# Designing a minibinder for a GreA/GreB C-terminal domain

The binder covers a surface that runs from a short helix and neighboring loop, rich in nonpolar side chains, across several strands to an acidic edge. This surface belongs to a transcription elongation factor GreA/GreB C-terminal domain-containing protein from Falsihalocynthiibacter arcticus.

Target sequence: MALRVSIILLYRRCRFFSGKFVVAFGAEVDVMAEDDTRRTFRIVGEDEADPAHGLIAPYSPLGDALLSAELGSIVEWRKPAGTVDLVIVAIRFP

The starting design is a 93-residue minibinder that meets the target with its fourth helix.

Starting sequence: SKMKAFKKDFYAVIDDFERKMKSINPELVKKVKELAKKATPKSIEKIISLLEKQLASLKNEKSKKARREKLLIREQIVRMEIKHVMLINILNQ

All structures and binding effects here are computed, and confirming them would take experiments. Each variant is made from the running best and compared with it. Mutations always refer to the binder.

## E52Q, E75N, V78T and E81Q

Q: Evaluate E52Q, E75N, V78T and E81Q together: is the predicted binder better, worse or equivalent?

A: Far worse, with no reliable pose. In the starting binder, Val78 rests on target Leu71, Gly72 and Val89, Glu75 on target Ile74, and Glu81 on target Leu3 and Ile7. Glu52, in helix 3, has no steady contact. Threonine's hydroxyl may suit Val78's nonpolar site poorly, but no mutation is isolated.

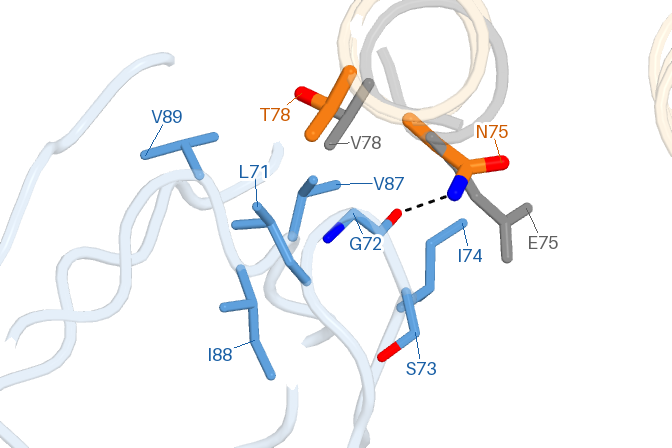
V78T and E75N near target Leu71, Gly72, Ile74 and Val89, with old side chains gray, new ones orange and target residues blue. Only one of the repeated predictions is pictured each time, with dashes for its possible hydrogen bonds; the text goes by what most predictions agree on, which may be fewer bonds.

## R67K, L71K, E75I and V85Y

Q: Is a variant with R67K, L71K, E75I and V85Y expected to keep, gain or lose binding?

A: It is likely to lose a great deal, and the model cannot place it confidently. Binder Leu71 normally lies against target Glu34, Ile74 and Val87, while binder Arg67, Glu75 and Val85 touch target Glu34, Ile74 and Tyr11, respectively. Burying lysine at 71 or crowding tyrosine into 85 could each be costly.

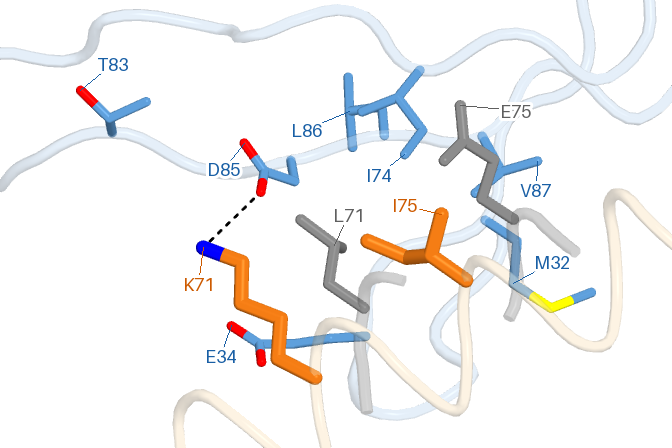
L71K and E75I beside target Glu34, Ile74 and Val87.

## E81K

Q: Is predicted binding gained or reduced with E81K?

A: Neither; it is about the same, so the starting design stays. Lysine touches target Leu3 and Ile7 just as glutamate does. Both have a carbon stem, which may matter more here than the sign of the charge.

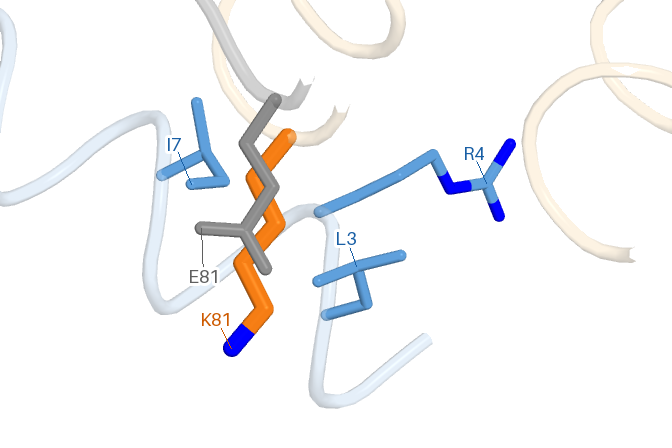
E81K near target Leu3, Arg4 and Ile7.

## I82V

Q: Is the I82V variant predicted to bind more strongly than the running best?

A: Yes, and it becomes the running best. Valine keeps isoleucine's contact with target Leu71 and adds target Phe21. Nearby, binder Val85 trades target Tyr11 for Leu10, and target Ile7 gains binder Asn89 while losing Glu81. The smaller side chain may let the helix settle differently.

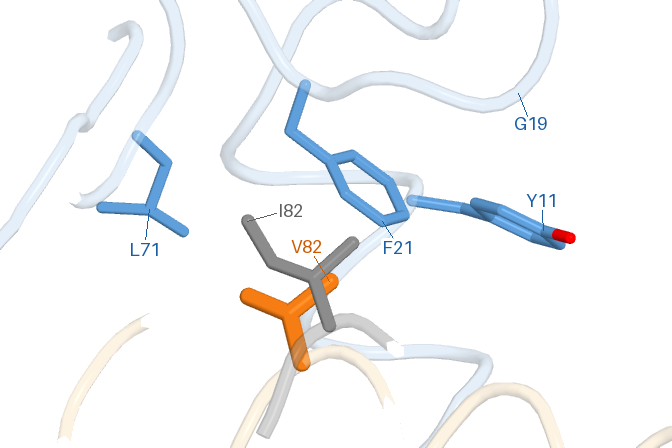
I82V among target Tyr11, Gly19, Phe21 and Leu71.

## K59G, K70E, R74M and N89L

Q: Suppose K59G, K70E, R74M and N89L were introduced. What would happen to predicted binding?

A: It would probably weaken sharply, and no dependable pose emerges. Binder Lys70 and Arg74 both form salt bridges with target Asp36. The variant removes both positive charges and adds a negative one, a plausible cause. However, it also replaces Asn89, which touches target Ile7, and puts helix-weakening glycine in helix 3.

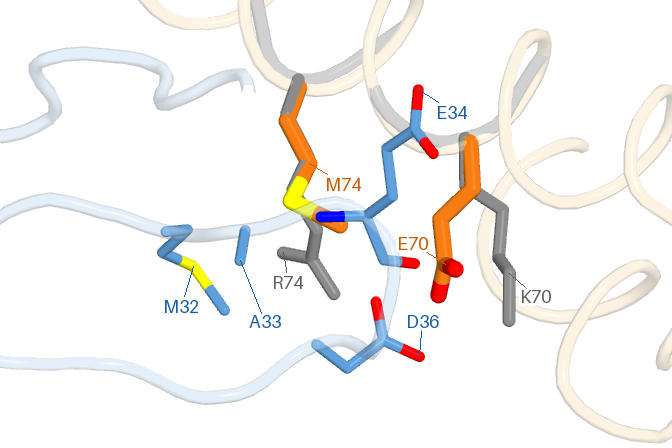
R74M and K70E, overlaid on the earlier design's pose, near target Met32, Glu34 and Asp36.

## E75N

Q: Does E75N compromise predicted binding relative to the running best?

A: No, it roughly matches it, and Glu75 stays. Asparagine keeps the contacts with target Ile74 and Val87 and adds a hydrogen bond to the backbone of target Gly72. That bond may only repay the cost of stripping water from the amide.

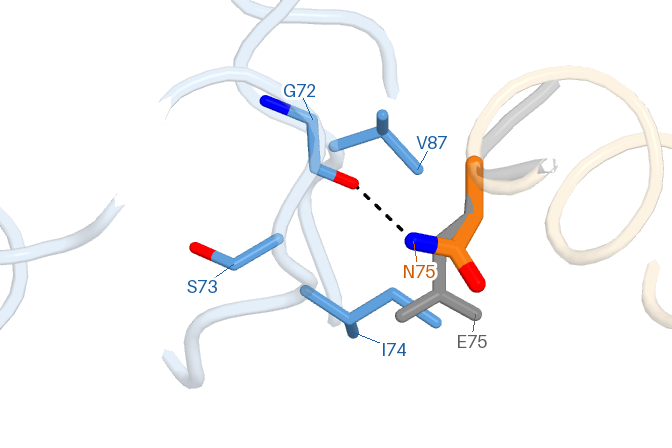
E75N beside target Gly72, Ile74 and Val87.

## L72F, E81K, H84Y and M86N

Q: Evaluate L72F, E81K, H84Y and M86N together: is the predicted binder better, worse or equivalent?

A: Better, and all four are carried forward. Phe72 settles against target Ile74, which leucine only grazes. Lys81 extends glutamate's contact with target Leu3 to Ile7 and Leu10, and hydrogen-bonds to Ser6. Tyr84 covers target Leu3 and Ile7, where histidine has no steady contact. Asn86 meets target Phe16 and hydrogen-bonds to the backbone of Gly19, which methionine scarcely reaches.

Elsewhere, binder Glu45 gains target Leu3 and binder Leu71 gains target Asp85, while binder Val85 and Asn89 lose target Leu10 and Ile7, respectively. Broader coverage may explain the gain, but no single mutation can claim it.

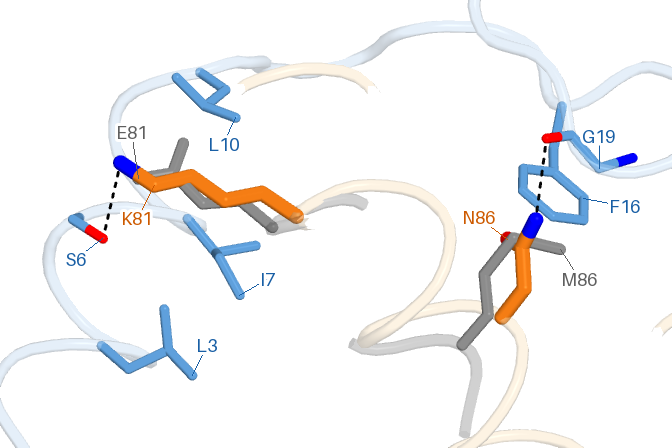
E81K and M86N with target Leu3, Ser6, Ile7, Leu10, Phe16 and Gly19.

## R79N

Q: Is the R79N variant expected to keep, gain or lose binding?

A: It is likely to lose heavily. Binder Arg79 lies against target Gly72, whereas the shorter asparagine only brushes Gly72 and Leu71. Binder Asn86 also loses target Phe16, suggesting that arginine's reach helps seat the helix.

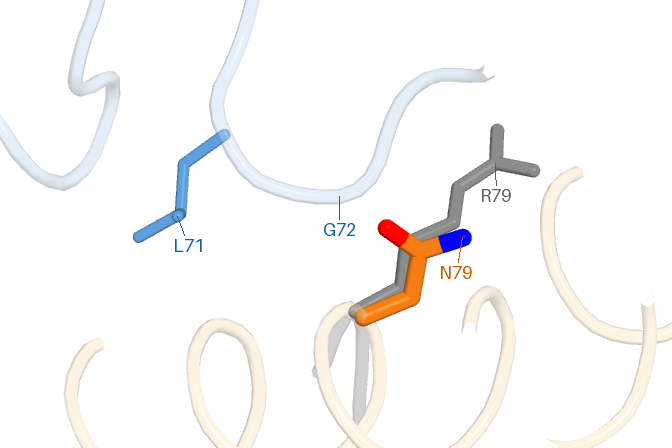
R79N near target Leu71 and Gly72.

## K81M

Q: Is predicted binding gained or reduced with K81M?

A: Greatly reduced. Methionine keeps only target Ile7, giving up Leu3, Leu10 and the hydrogen bond to Ser6. Binder Tyr84 also loses target Leu3, and binder Val85 loses Ile7. Since glutamate and lysine perform alike earlier, the position seems to want a polar tip on its carbon stem.

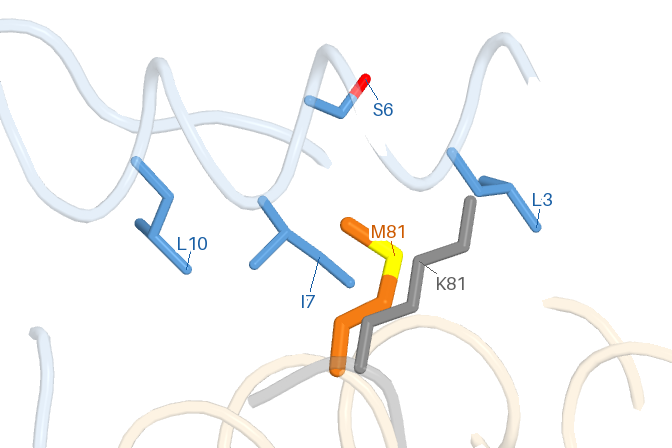
K81M beside target Leu3, Ser6, Ile7 and Leu10.

## E75N on the updated binder

Q: Is the E75N variant now predicted to bind more strongly than the running best?

A: No, it is about equivalent, and is not kept. Asparagine again hydrogen-bonds to the backbone of target Gly72 and touches Ile74. It loses target Val87, which binder Arg74 picks up, so the contacts are largely redistributed.

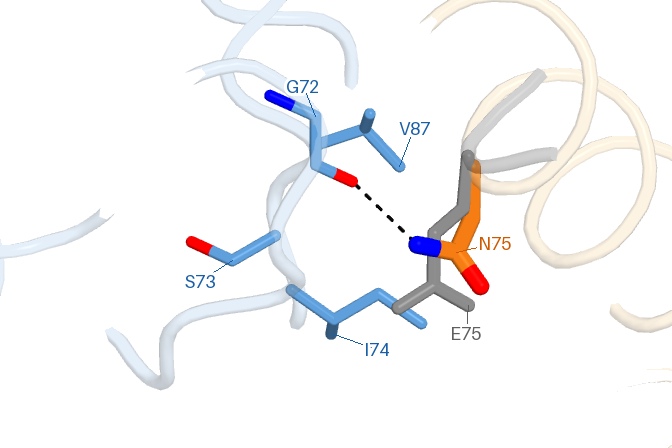
E75N with target Gly72, Ser73, Ile74 and Val87.

## E45M, R67Y, L71Y and K81Q

Q: Suppose E45M, R67Y, L71Y and K81Q were introduced. What would happen to predicted binding?

A: It would probably fall steeply, with no trustworthy pose. Binder Glu45 and Lys81 normally contact the target's short helix, Arg67 touches target Glu34, and binder Leu71 fits among target Glu34, Ile74, Asp85 and Val87. Tyrosine may be too bulky at 71, though the other mutations could contribute.

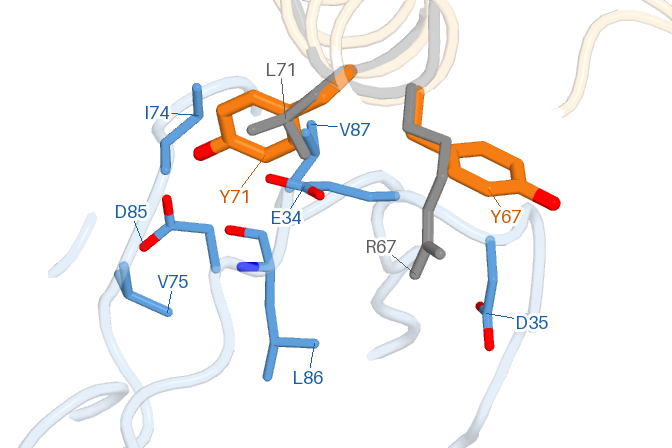
L71Y and R67Y, overlaid on the earlier design's pose, near target Glu34, Ile74, Asp85 and Val87.

## K46A

Q: Does K46A compromise predicted binding relative to the running best?

A: No, it about matches it, and Lys46 stays. Neither side chain at this helix 3 position makes steady contact with the target, so the interface probably has little to lose.

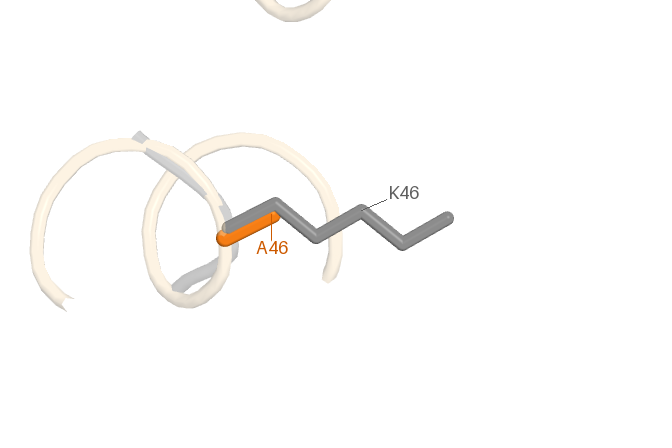
K46A, with no target residue close enough to draw.

## F72Y

Q: Evaluate F72Y: is the predicted binder better, worse or equivalent?

A: Equivalent, so Phe72 remains. Both rings lie against target Ile74, and tyrosine's hydroxyl finds no hydrogen-bond partner on the target. The shared ring appears to supply the contact.

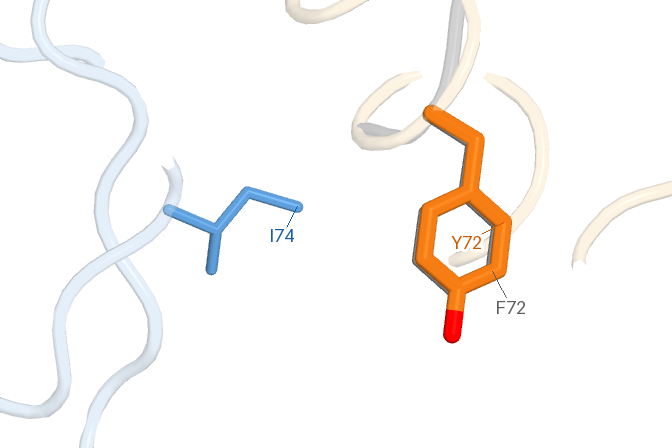
F72Y beside target Ile74.

## K83A

Q: Is the K83A variant expected to keep, gain or lose binding?

A: It is likely to lose binding. Binder Lys83 only skims target Gly19, and alanine has no steady contact. So faint a contact does not readily explain the loss.

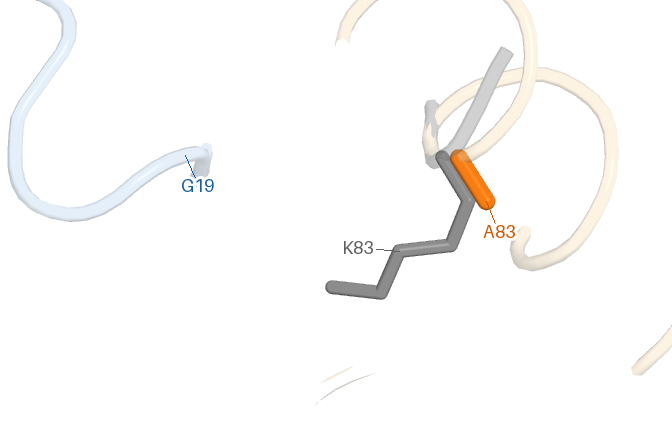
K83A near target Gly19.

## K70R

Q: Is predicted binding gained or reduced with K70R?

A: Neither; it is essentially unchanged, and Lys70 stays. Arginine preserves the salt bridge to target Asp36, though not lysine's packing against it. Either positive side chain seems to serve.

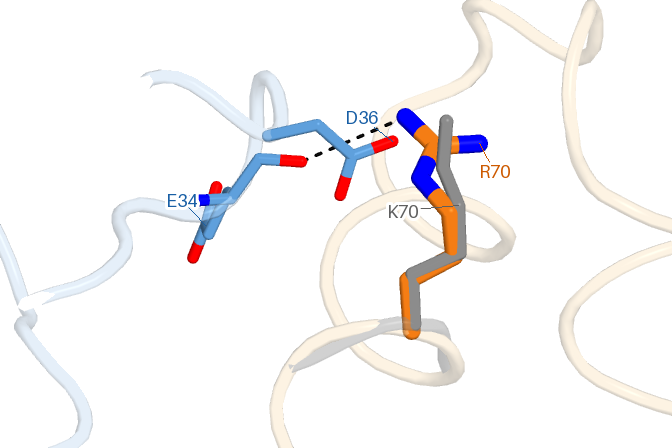
K70R near target Glu34 and Asp36.

## N86H

Q: Is the N86H variant predicted to bind more strongly than the running best?

A: Yes, and it becomes the running best. Histidine keeps target Phe16 and Gly19 but gives up asparagine's backbone hydrogen bond. Binder Val85 now reaches Phe16 too. A flat ring may fit this loop well enough to outweigh the lost bond.

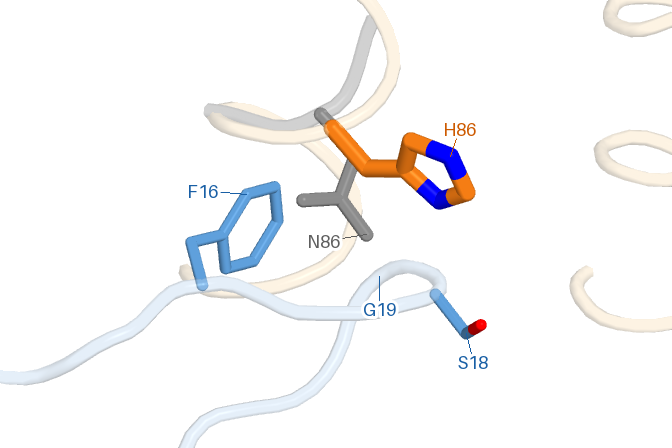
N86H beside target Phe16, Ser18 and Gly19.

## H86E

Q: Suppose H86E were introduced. What would happen to predicted binding?

A: It would probably weaken greatly. Glutamate hardly reaches target Gly19, and both it and binder Val85 lose target Phe16. A negative charge is likely unwelcome against an aromatic ring and backbone that accept largely neutral histidine and asparagine.

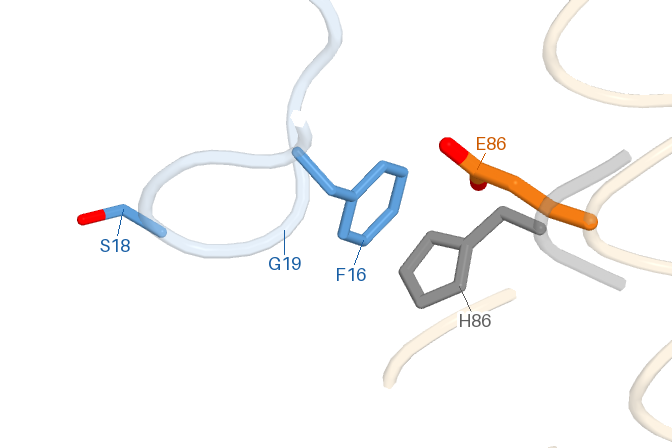
H86E beside target Phe16, Ser18 and Gly19.

## K46A on the updated binder

Q: Does K46A now compromise predicted binding relative to the running best?

A: No, it again roughly matches it, and is not kept. With His86 in the binder, position 46 still makes no lasting target contact as lysine or alanine.

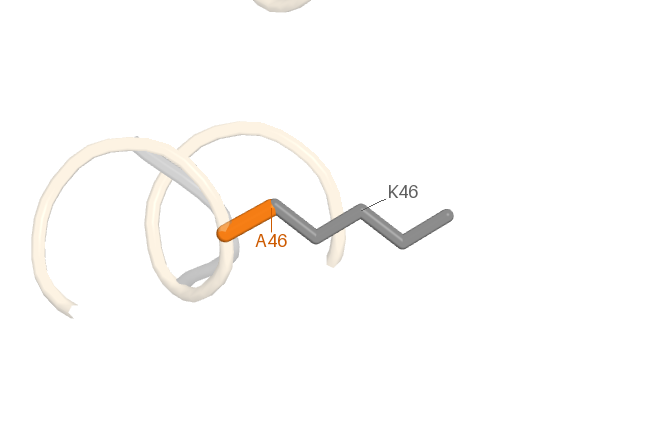
K46A, with no target residue near enough to show.

## R68Q, L71E, V78E and Y84W

Q: Evaluate R68Q, L71E, V78E and Y84W together: is the predicted binder better, worse or equivalent?

A: Far worse, and its placement is uncertain. Glutamine cannot replace binder Arg68's salt bridges to target Glu34 and Asp85. Glutamates at 71 and 78 put charge into largely nonpolar sites, with 71 also beside those target acids. Tryptophan enlarges the ring facing target Leu3 and Ile7. Any of these could contribute.

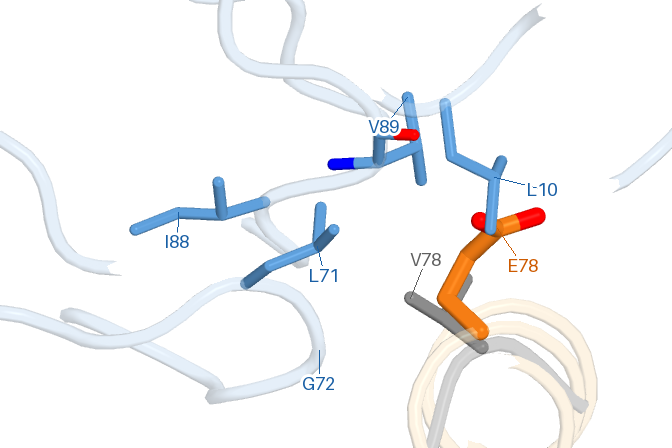
V78E, overlaid on the earlier design's pose, near target Leu71, Gly72 and Val89.

## The resulting design

The best design overall is the N86H variant, which differs from the start by L72F, E81K, I82V, H84Y and M86H. It is predicted to bind far better than the start, with a confidently modelled interface.

Final sequence: SKMKAFKKDFYAVIDDFERKMKSINPELVKKVKELAKKATPKSIEKIISLLEKQLASLKNEKSKKARREKLFIREQIVRMKVKYVHLINILNQ

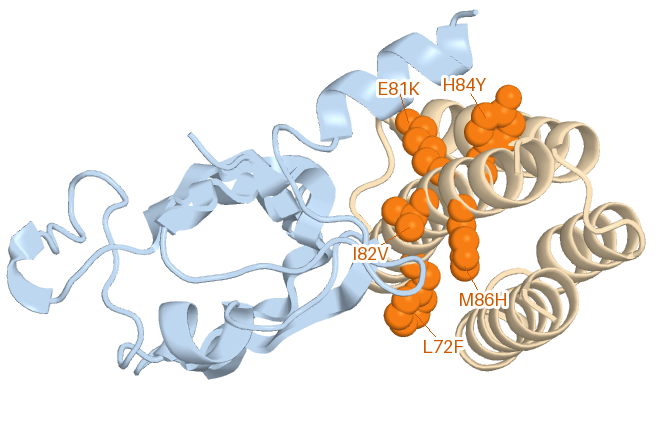
The whole final complex, with the target pale blue, the binder pale orange and side chains that differ from the start as orange spheres.

## What this target wants

The predictions favor a binder helix whose chemistry changes along its length. At the acidic edge, they favor positive side chains at binder positions 67, 68, 70 and 74, facing target Glu34, Asp36 and Asp85. Lysine and arginine both work at 70.

In the middle, they favor binder Leu71 and Val78 against the target's nonpolar strand residues, either phenylalanine or tyrosine at 72, and long Arg79 over target Gly72. Position 75 accepts glutamate or asparagine.

Toward the target's short helix and loop, they favor polar-tipped lysine at binder position 81, compact valine at 82 and histidine at 86. Binder Tyr84 and Val85 add coverage, as do Glu45 and Ile48 from helix 3. Lys83 is worth keeping despite its faint contact.

The predictions argue against asparagine at 79, methionine at 81, alanine at 83 and glutamate at 86. Removing the positive charges, or placing polar or bulky residues at 71 and 78, also looks risky, though that evidence comes only from combined mutations.